The target was a bacterial DUF4303 domain-containing protein, or possibly one domain of it. Its site consisted mostly of loops, with a strand and some helical surface alongside. All structures and binding outcomes here came from computational prediction, and none was measured experimentally.

Target sequence: MKMDGLRMEFADFEQKLKENLAELVGQVLQAEAHVTYIGFVTTDDFYGAFVTYNQVGEENIWEHFEWKKGLSPDFLYQPLVDVVEKNEKINFMEPSKEKWQFAETLIEVFREQLQQLPDAIFTRPGYDRNELIFFMTVSDGDYMDEMMIESVERFNSKKAISRCLGTGWKNFKTREQLPSCLFFCLF

The starting design was a 64-residue minibinder, two helices joined by a loop: SKEELEEILEELKEIKEELKEELEEFFEETKKGKEFDPDKFIDITSAIARTQDGIQEVERLLAQ

Here is the predicted structure of the unmutated complex.
Amino acid sequence: MKMDGLRMEFADFEQKLKENLAELVGQVLQAEAHVTYIGFVTTDDFYGAFVTYNQVGEENIWEHFEWKKGLSPDFLYQPLVDVVEKNEKINFMEPSKEKWQFAETLIEVFREQLQQLPDAIFTRPGYDRNELIFFMTVSDGDYMDEMMIESVERFNSKKAISRCLGTGWKNFKTREQLPSCLFFCLF
Amino acid sequence: SKEELEEILEELKEIKEELKEELEEFFEETKKGKEFDPDKFIDITSAIARTQDGIQEVERLLAQ
């Protein structure tokens, strides 16, 4: 599938994000006094997503599966499932170029909508966006680390990354995965 | 047989609907402040996905 064609199949999902993402992020930022990390986590076959979040203190976003705070809004389920079901020719159970292209497109859709969030969502509850980290990954399965790395770098300012993630993040990137190198060898 | 495949298809669709109701209950519980359980989300959505895979395979066989 061509990237442009695939991107257009996300149009309905993108519209749902545009309509609902601001309220969702606002709910997270008001639910806790000191949220630092907000993750959008999908399944190995992209069959829906949920939001998990955590406060300053224990900041290992690569261990988000241990976090106990989250939301599962229905606009992250059915509209995403609809995109997956339109792409039945992609075998989501195995790593592939097409599966990775799907993951990258999903990240780009989120990146565009996150960049358009009104400043008031952050400033009203007293947050500085440069002290927040957004990320996207799969809960378990193919491309978990690659999606994490790409989404952190594409969703957040270098200032936020430096302030919030520090040396642990640098060690994680170096030790676990180089995004293009390992995937290229596998394909 | 075609009749057997159609019965299987209907059973799979009923299972999918029951799982979707379970997922809706999960969404409502989370809204009410129950501690979020990502493993339960994954278990329910994975079951729906596998049921959908079965539906698609039976539909493919019926189309032959």
């Amino acid at each position: 599938m061509k990237m442009d064609g695939l991107r257009m199949e996300f149009a309905d999902f993108e519209q749902k994000l545009k309509e609902n993402l601001a309220e969702l992020v606002g709910q997270v930022l008001q639910a806790e006094a000191h949220v630092t990390y907000i993750g959008f986590v999908t399944t190995d076959d992209f069959y829906g997503a949920f939001v998990t979040y955590n406060q300053v203190g224990e900041e290992n976003i690569w261990e988000h599966f241990e976090w106990k705070k989250g939301l599962s809004p229905d606009f992250l389920y059915q509209p995403l499932v609809d995109v997956v079901e339109k792409n039945e020719k992609i075998n989501f159970m195995e790593p592939s170029k097409e599966k990775w292209q799907f993951a990258e497109t999903l990240i780009e859709v989120f990146r565009e909508q996150l960049q358009q969030l009104p400043d008031a969502i952050f400033t009203r509850p007293g947050y500085d966006r440069n002290e927040l980290i957004f990320f996207m990954t799969v809960s378990d399965g193919d491309y978990m680390d690659e999606m994490m790395i790409e989404s952190v770098e594409r969703f957040n300012s270098k200032k936020a990354i430096s302030r919030c993630l520090g040396t642990g993040w640098k060690n994680f990137k170096t030790r676990e995965q180089l995004p293009s190198c390992l995937f290229f060898c596998l394909f | 047989s075609k009749e057997e495949l159609e019965e299987i298809l209907e059973e799979l669709k009923e299972i999918k609907e029951e799982l979707k109701e379970e997922l809706e209950e999960f969404f409502e519980e989370t809204k009410k402040g129950k501690e979020f359980d990502p493993d339960k989300f994954i278990d329910i959505t994975s079951a729906i996905a596998r049921t959908q895979d079965g539906i698609q395979e039976v539909e493919r066989l019926l189309a032959q």

Edits refer to the binder. Each variant was built on the best design so far, called the parent sequence.

## F27Y + A49Q

F27, in helix 1, packed against target S72, D74 and Y77, while A49, in helix 2, lay against target Y47. The variant's predicted grip on the target was far looser than before, and it was dropped. No reliable placement emerged. Both edits added polar bulk at existing contacts, so crowding was plausible at either.

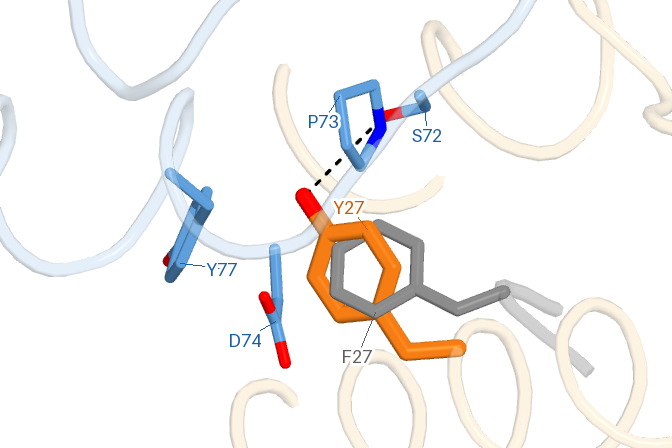
F27Y near target S72, D74 and Y77, with the old side chain gray, the new one orange and target residues blue. Here and below, any dashes link polar atoms that lie close in one sampled model; a bond that most other predictions lack is treated as absent in the text.

## L23Y + D53N

L23, in helix 1, touched target Y77; D53, in helix 2, had no lasting partner. With both edits included, the binder was predicted to outbind the parent sequence, which it replaced. Y23 kept the Y77 contact and N53 reached target M93. Binder K16 gained a salt bridge to target E85 and binder A49 met target D45, although binder F27 lost target S72 and Q56 lost its hydrogen bond to target E88. Aromatic packing may have helped, as may removing a negative charge near an acidic surface.

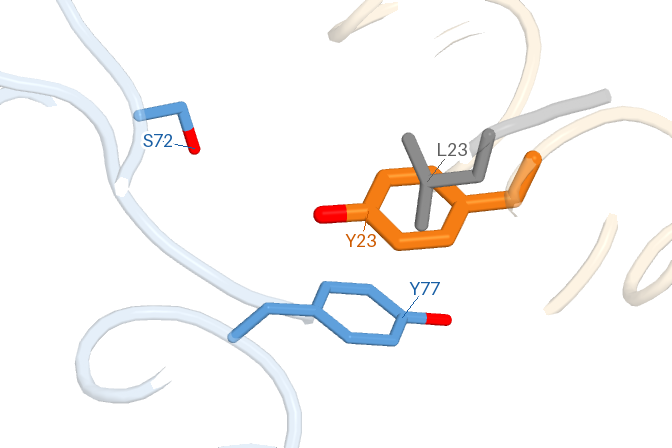
L23Y with target S72 and Y77.

## K16Y + A49V

K16, in helix 1, formed the salt bridge to target E85, and A49 rested on target D45 and Y47. Bearing these substitutions, the binder was predicted to bind much less strongly, and the parent sequence stood. Its position was too uncertain to read contacts. Tyrosine could not supply the charge pair, and branched valine may have fitted poorly at 49.

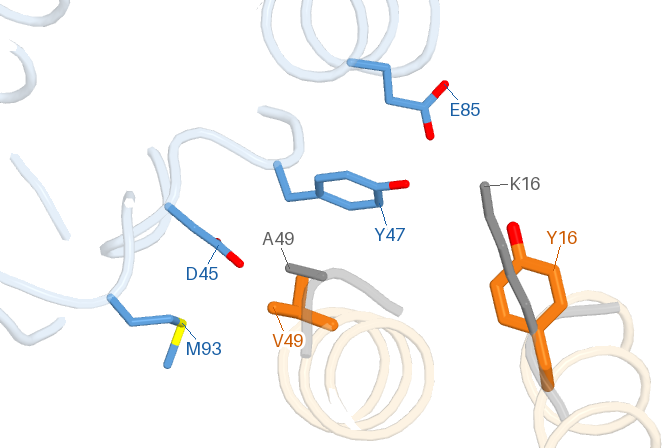
K16Y + A49V with target D45, Y47, E85 and M93.

## F27L + I42L + R60L

F27 now lay against target P73 and D74. In helix 2, I42 touched target T43, F50 and S139, while R60 had no steady contact. These edits undermined the predicted interaction and were not kept. L27 only grazed target S72 and D74, L42 lost T43, and L60 found no partner. Thinner packing at 27 or 42 was a likely cost.

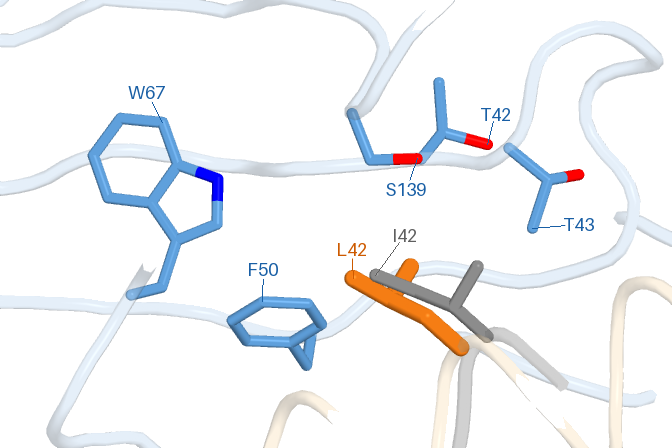
I42L with target T43, F50 and S139.

## P38I + T45M

These helix 2 edits replaced P38, which sat on target F50, and T45, which touched target Y47 and Y77. Relative to the parent sequence, predicted affinity was sharply lowered, and the variant was discarded. I38 retained F50, but M45 kept only Y77, and binder F41 lost target G48. These small losses hardly explained the drop; replacing proline near the start of the helix may also have altered its seating.

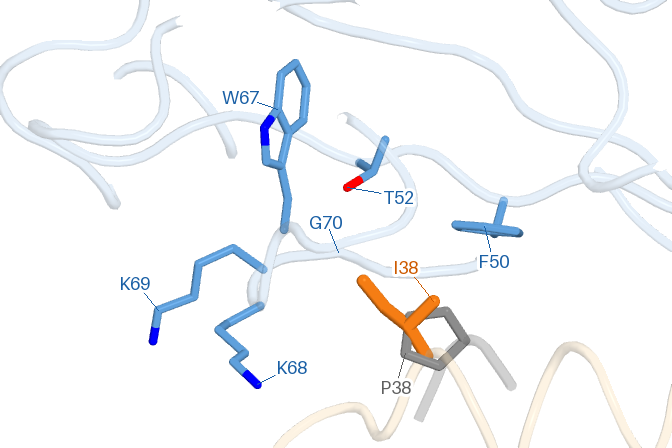
P38I with target F50, W67 and K68.

## F36Y + F41W + R60Q

F36, in the loop, packed against target F50, G70, L71 and S72. F41, in helix 2, touched target G48, A49, F50, S72 and Y77; R60 remained unpartnered. The modelled grip was far looser than before, so the parent sequence stayed. No dependable binding arrangement was found. Enlarging two closely surrounded rings at once may have overfilled the space around target F50.

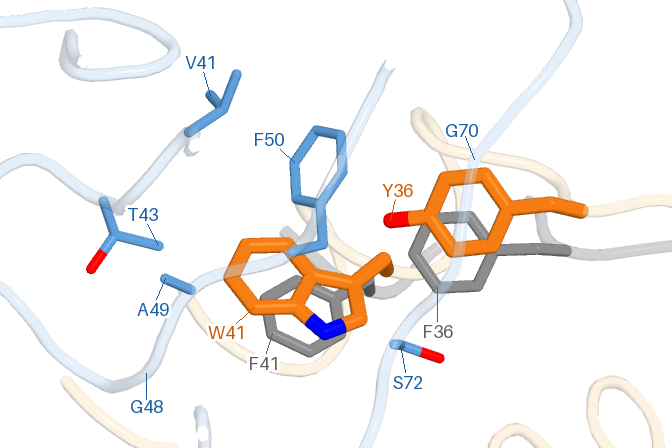
F36Y + F41W with target G48, A49, F50, G70 and S72.

## F36W + F41V + I42V

F36, F41 and I42 all converged on target F50, with the two rings also reaching target S72. With these edits, the binder was expected to fall far short of the parent sequence, and it was set aside. It bound in a different orientation. W36 retained the old partners, but V41 kept only F50 and V42 merely brushed target F65. The two valines probably left too little side chain to seat helix 2.

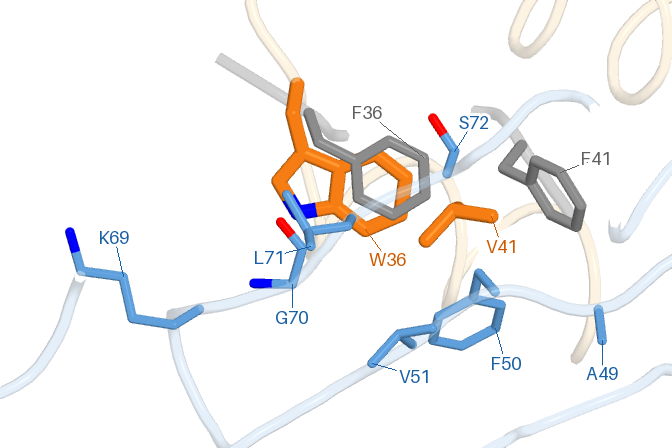
F36W + F41V with target A49, F50, G70, L71 and S72.

## I42L + I48M + Q56E

Along helix 2, I42 touched target T43, F50 and S139, I48 touched target Y47, and Q56 lay against target E88. The substituted binder was predicted to bind much less strongly and was not retained. It had no convincing placement. Glutamate at 56 could have repelled E88, though I42L had also appeared in an earlier weaker variant.

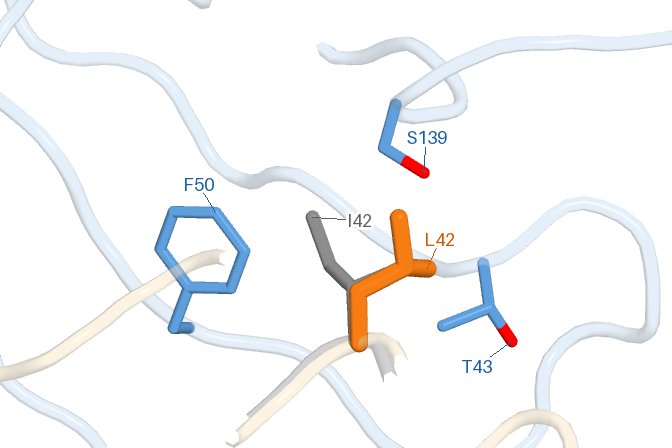
I42L, with the variant laid onto the earlier design's pose, beside target T43, F50 and S139.

## E35D + I42S + N53V

Loop residue E35 grazed target K68, I42 packed beside target F50, and N53 touched target M93. The edits severely undermined the modelled interaction, leaving the parent sequence in place. D35 skimmed target K68 and K69, S42 hydrogen-bonded to target S139, and V53 had no steady partner. Binder F27 regained target S72, while binder A49 lost target D45. One hydrogen bond apparently could not repay the packing lost at 42 and 53.

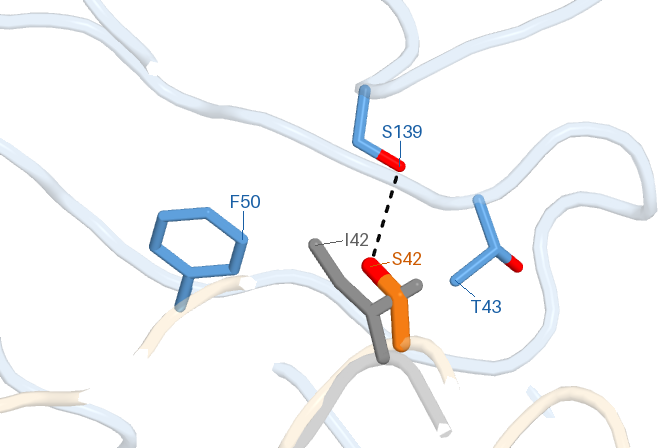
I42S with target T43, F50 and S139.

## F27M + A49G + E59R

F27 contacted target P73 and D74, A49 contacted target D45 and Y47, and E59, in helix 2, had no stable partner. Predicted affinity was raised, and this variant became the parent sequence. M27 settled on target S72, G49 only brushed D45 and Y47, and R59 formed a salt bridge with target E88. Binder K31 also paired with target D74. Better charge matching was a plausible reason, although no edit was tested alone.

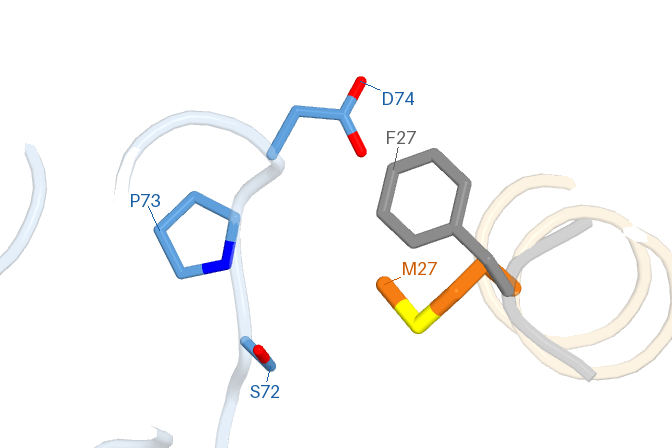
F27M with target S72, P73 and D74.

## G49H + Q56H

G49 made only slight contact with target D45 and Y47, and Q56 lay against target E88. The variant's predicted grip was much looser than before, and it was dropped. H49 packed on both old neighbours and hydrogen-bonded to D45, but H56 lost E88. The binder's R59 salt bridge also disappeared, as did contacts of P38 with target K68 and Q52 with target Y47. The ring at 49 may have propped the helix away.

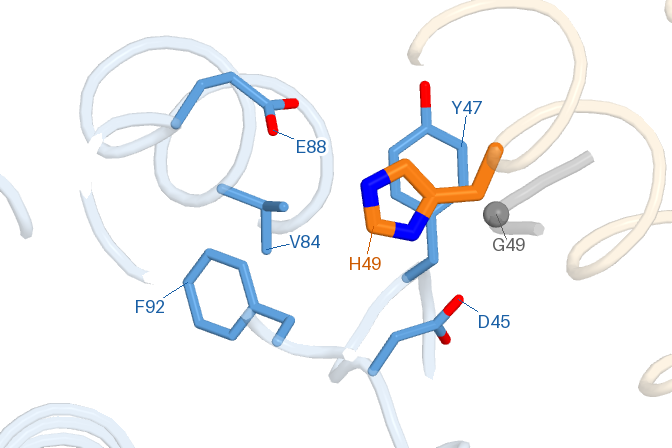
G49H with target D45, Y47, E88 and F92.

## F41V + Q56N

F41 spanned target G48, A49, F50 and S72, while Q56 touched target E88. With this pair included, the binder was predicted to underperform the parent sequence by a wide margin and was not kept. N56 preserved its contact, but V41 reached only F50. Binder F36 lost target S72 and P38 lost target K68. As in the earlier V41 variant, the short, branched side chain seemed a poor filler.

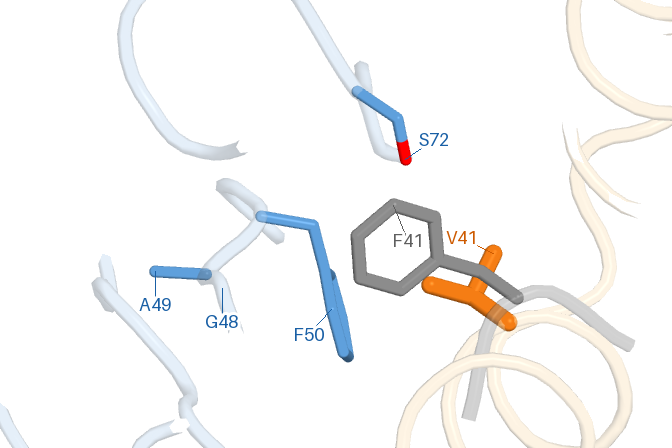
F41V with target G48, A49, F50 and S72.

## M27T + G49F

M27 rested on target S72, and G49 lay just within reach of target D45 and Y47. Bearing both substitutions, the binder was expected to bind less strongly, so the parent sequence stood. T27 had no lasting contact. F49 packed widely, against target D45, Y47, V84, F92 and M93, and binder I42 gained target T43. However, binder P38, Q52 and N53 lost target K68, Y47 and M93, respectively, suggesting that bulk at 49 came at other residues' expense.

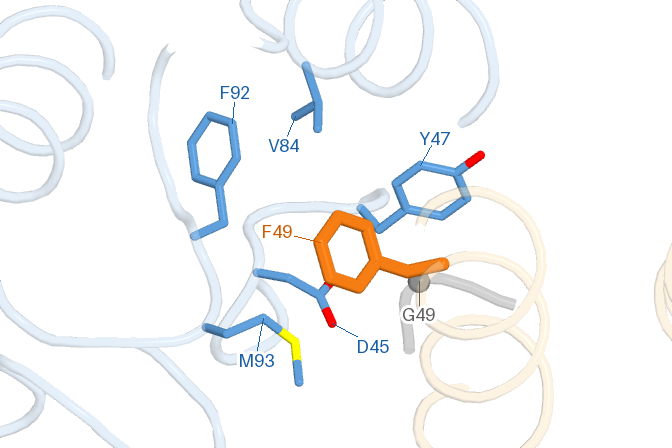
G49F with target D45, Y47, V84, F92 and M93.

## F36M + R59W

F36 covered target F50 and G70 to S72, while R59 paired with target E88. These edits undermined the predicted interaction and were discarded. M36 kept the same partners and binder M27 gained target D74, but W59 scarcely reached E88. The lost salt bridge was the clearest candidate, though methionine may also have packed less well than a ring.

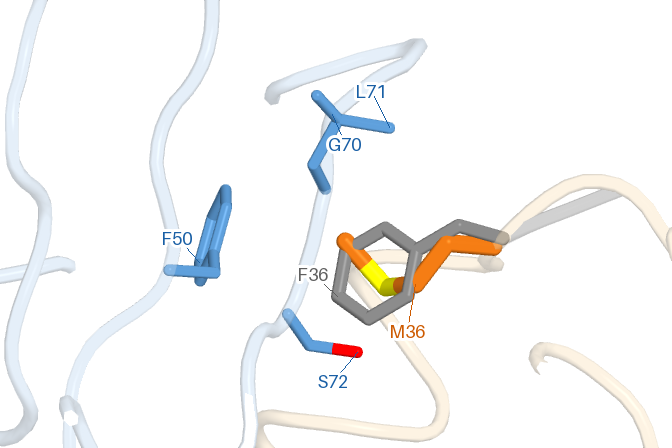
F36M with target F50, G70, L71 and S72.

## F41Y + I48L + Q56A

F41 packed against target G48, A49, F50 and S72, I48 against target Y47, and Q56 against target E88. Relative to the parent sequence, predicted affinity was raised, and all three edits were carried forward. Y41 kept most of the ring's packing and added hydrogen bonds to target S72 and the backbone of target A49. L48 and A56 retained their partners. Three more hydrogen bonds appeared: binder R50's backbone to target D45, Q52 to target E88, and N53 to the target F92 backbone. The tyrosine hydroxyl probably contributed, and the smaller A56 may have let helix 2 settle closer.

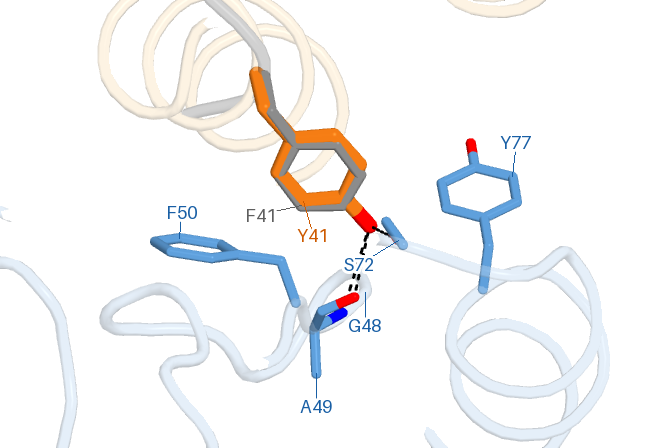
F41Y with target G48, A49, F50 and S72.

## M27Q + Y41L + E57A

M27 touched target S72, Y41 packed and hydrogen-bonded around target A49 and S72, and E57, in helix 2, had no steady partner. The modelled grip was about as tight as before, and the parent sequence was retained. L41 touched only target F50, and A57 stayed free. Q27 hydrogen-bonded to target D74 and to both the side chain and backbone of S72, possibly offsetting the losses at 41.

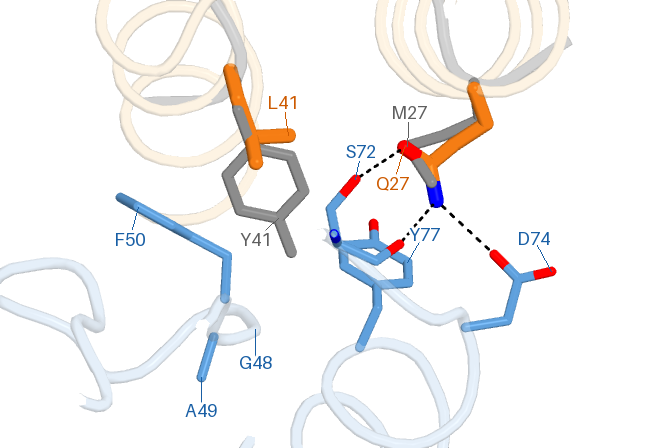
M27Q + Y41L with target A49, F50, S72 and D74.

## E35L + F36T + G49A

E35 brushed target K68, F36 covered target F50 and G70 to S72, and G49 grazed target D45 and Y47. With these edits, the binder was predicted to underperform the parent sequence, which stayed. T36 lost contact, but L35 took over its partners, and binder residues 33 and 35 made backbone hydrogen bonds to target S72 and G70, respectively. A49 packed on D45 and Y47. Binder Y41 lost its hydrogen bond to S72, and R50 and N53 lost theirs to target D45 and F92. The loop rearrangement or the added methyl may have disturbed that network.

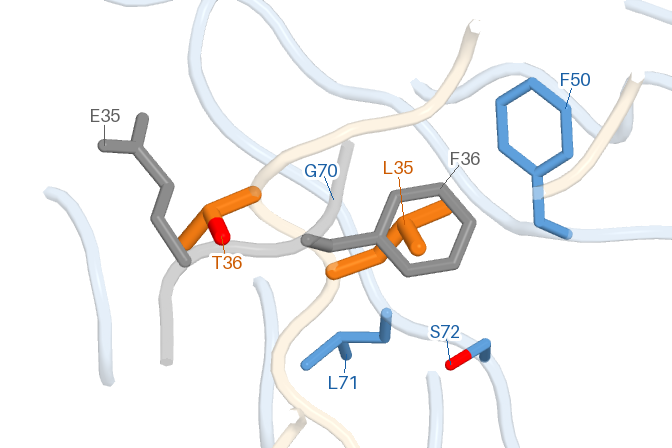
E35L + F36T, with the old binder laid onto the new pose, beside target F50, G70, L71 and S72.

## What the target favored

The best design carried L23Y + F27M + F41Y + I48L + A49G + D53N + Q56A + E59R. It had a confidently modelled interface and was predicted to bind far better than the start.

Final sequence: SKEELEEILEELKEIKEELKEEYEEFMEETKKGKEFDPDKYIDITSALGRTQNGIAEVRRLLAQ

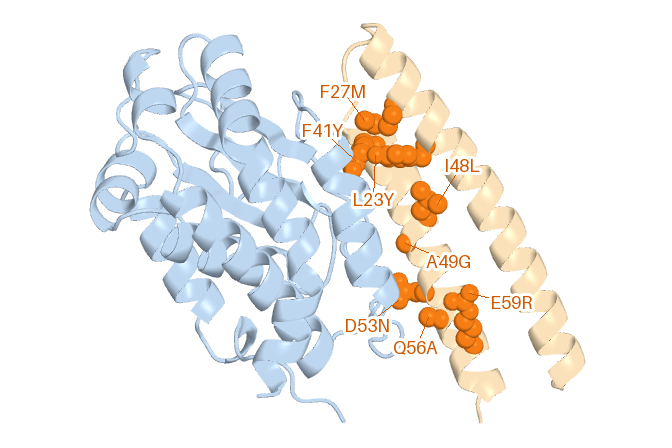
The final complex, with the target pale blue, the binder pale orange and side chains that differ from the start as orange spheres.

Because edits always came in groups, individual preferences remained inferences. The predictions favored a hydrophobic cluster around target F50, made of binder F36, P38, Y41 and I42. Tyrosine at 41 combined packing with hydrogen bonds; leucine was tolerated alongside Q27, whereas both valine variants fared badly. At 27, methionine or glutamine could engage target S72. Binder Y23 and T45 covered target Y77, and L48 met target Y47.

The predictions also favored positive residues facing the target's acids: binder K16, K31 and R59 opposite E85, D74 and E88. Neutral, polar Q52 and N53 supplied hydrogen bonds, with small residues nearby at 49 and 56. The changes to avoid, by these predictions, were anything larger than alanine at 49, short side chains at 41 or 42, an acid facing target E88, and trading a salt bridge for an aromatic ring.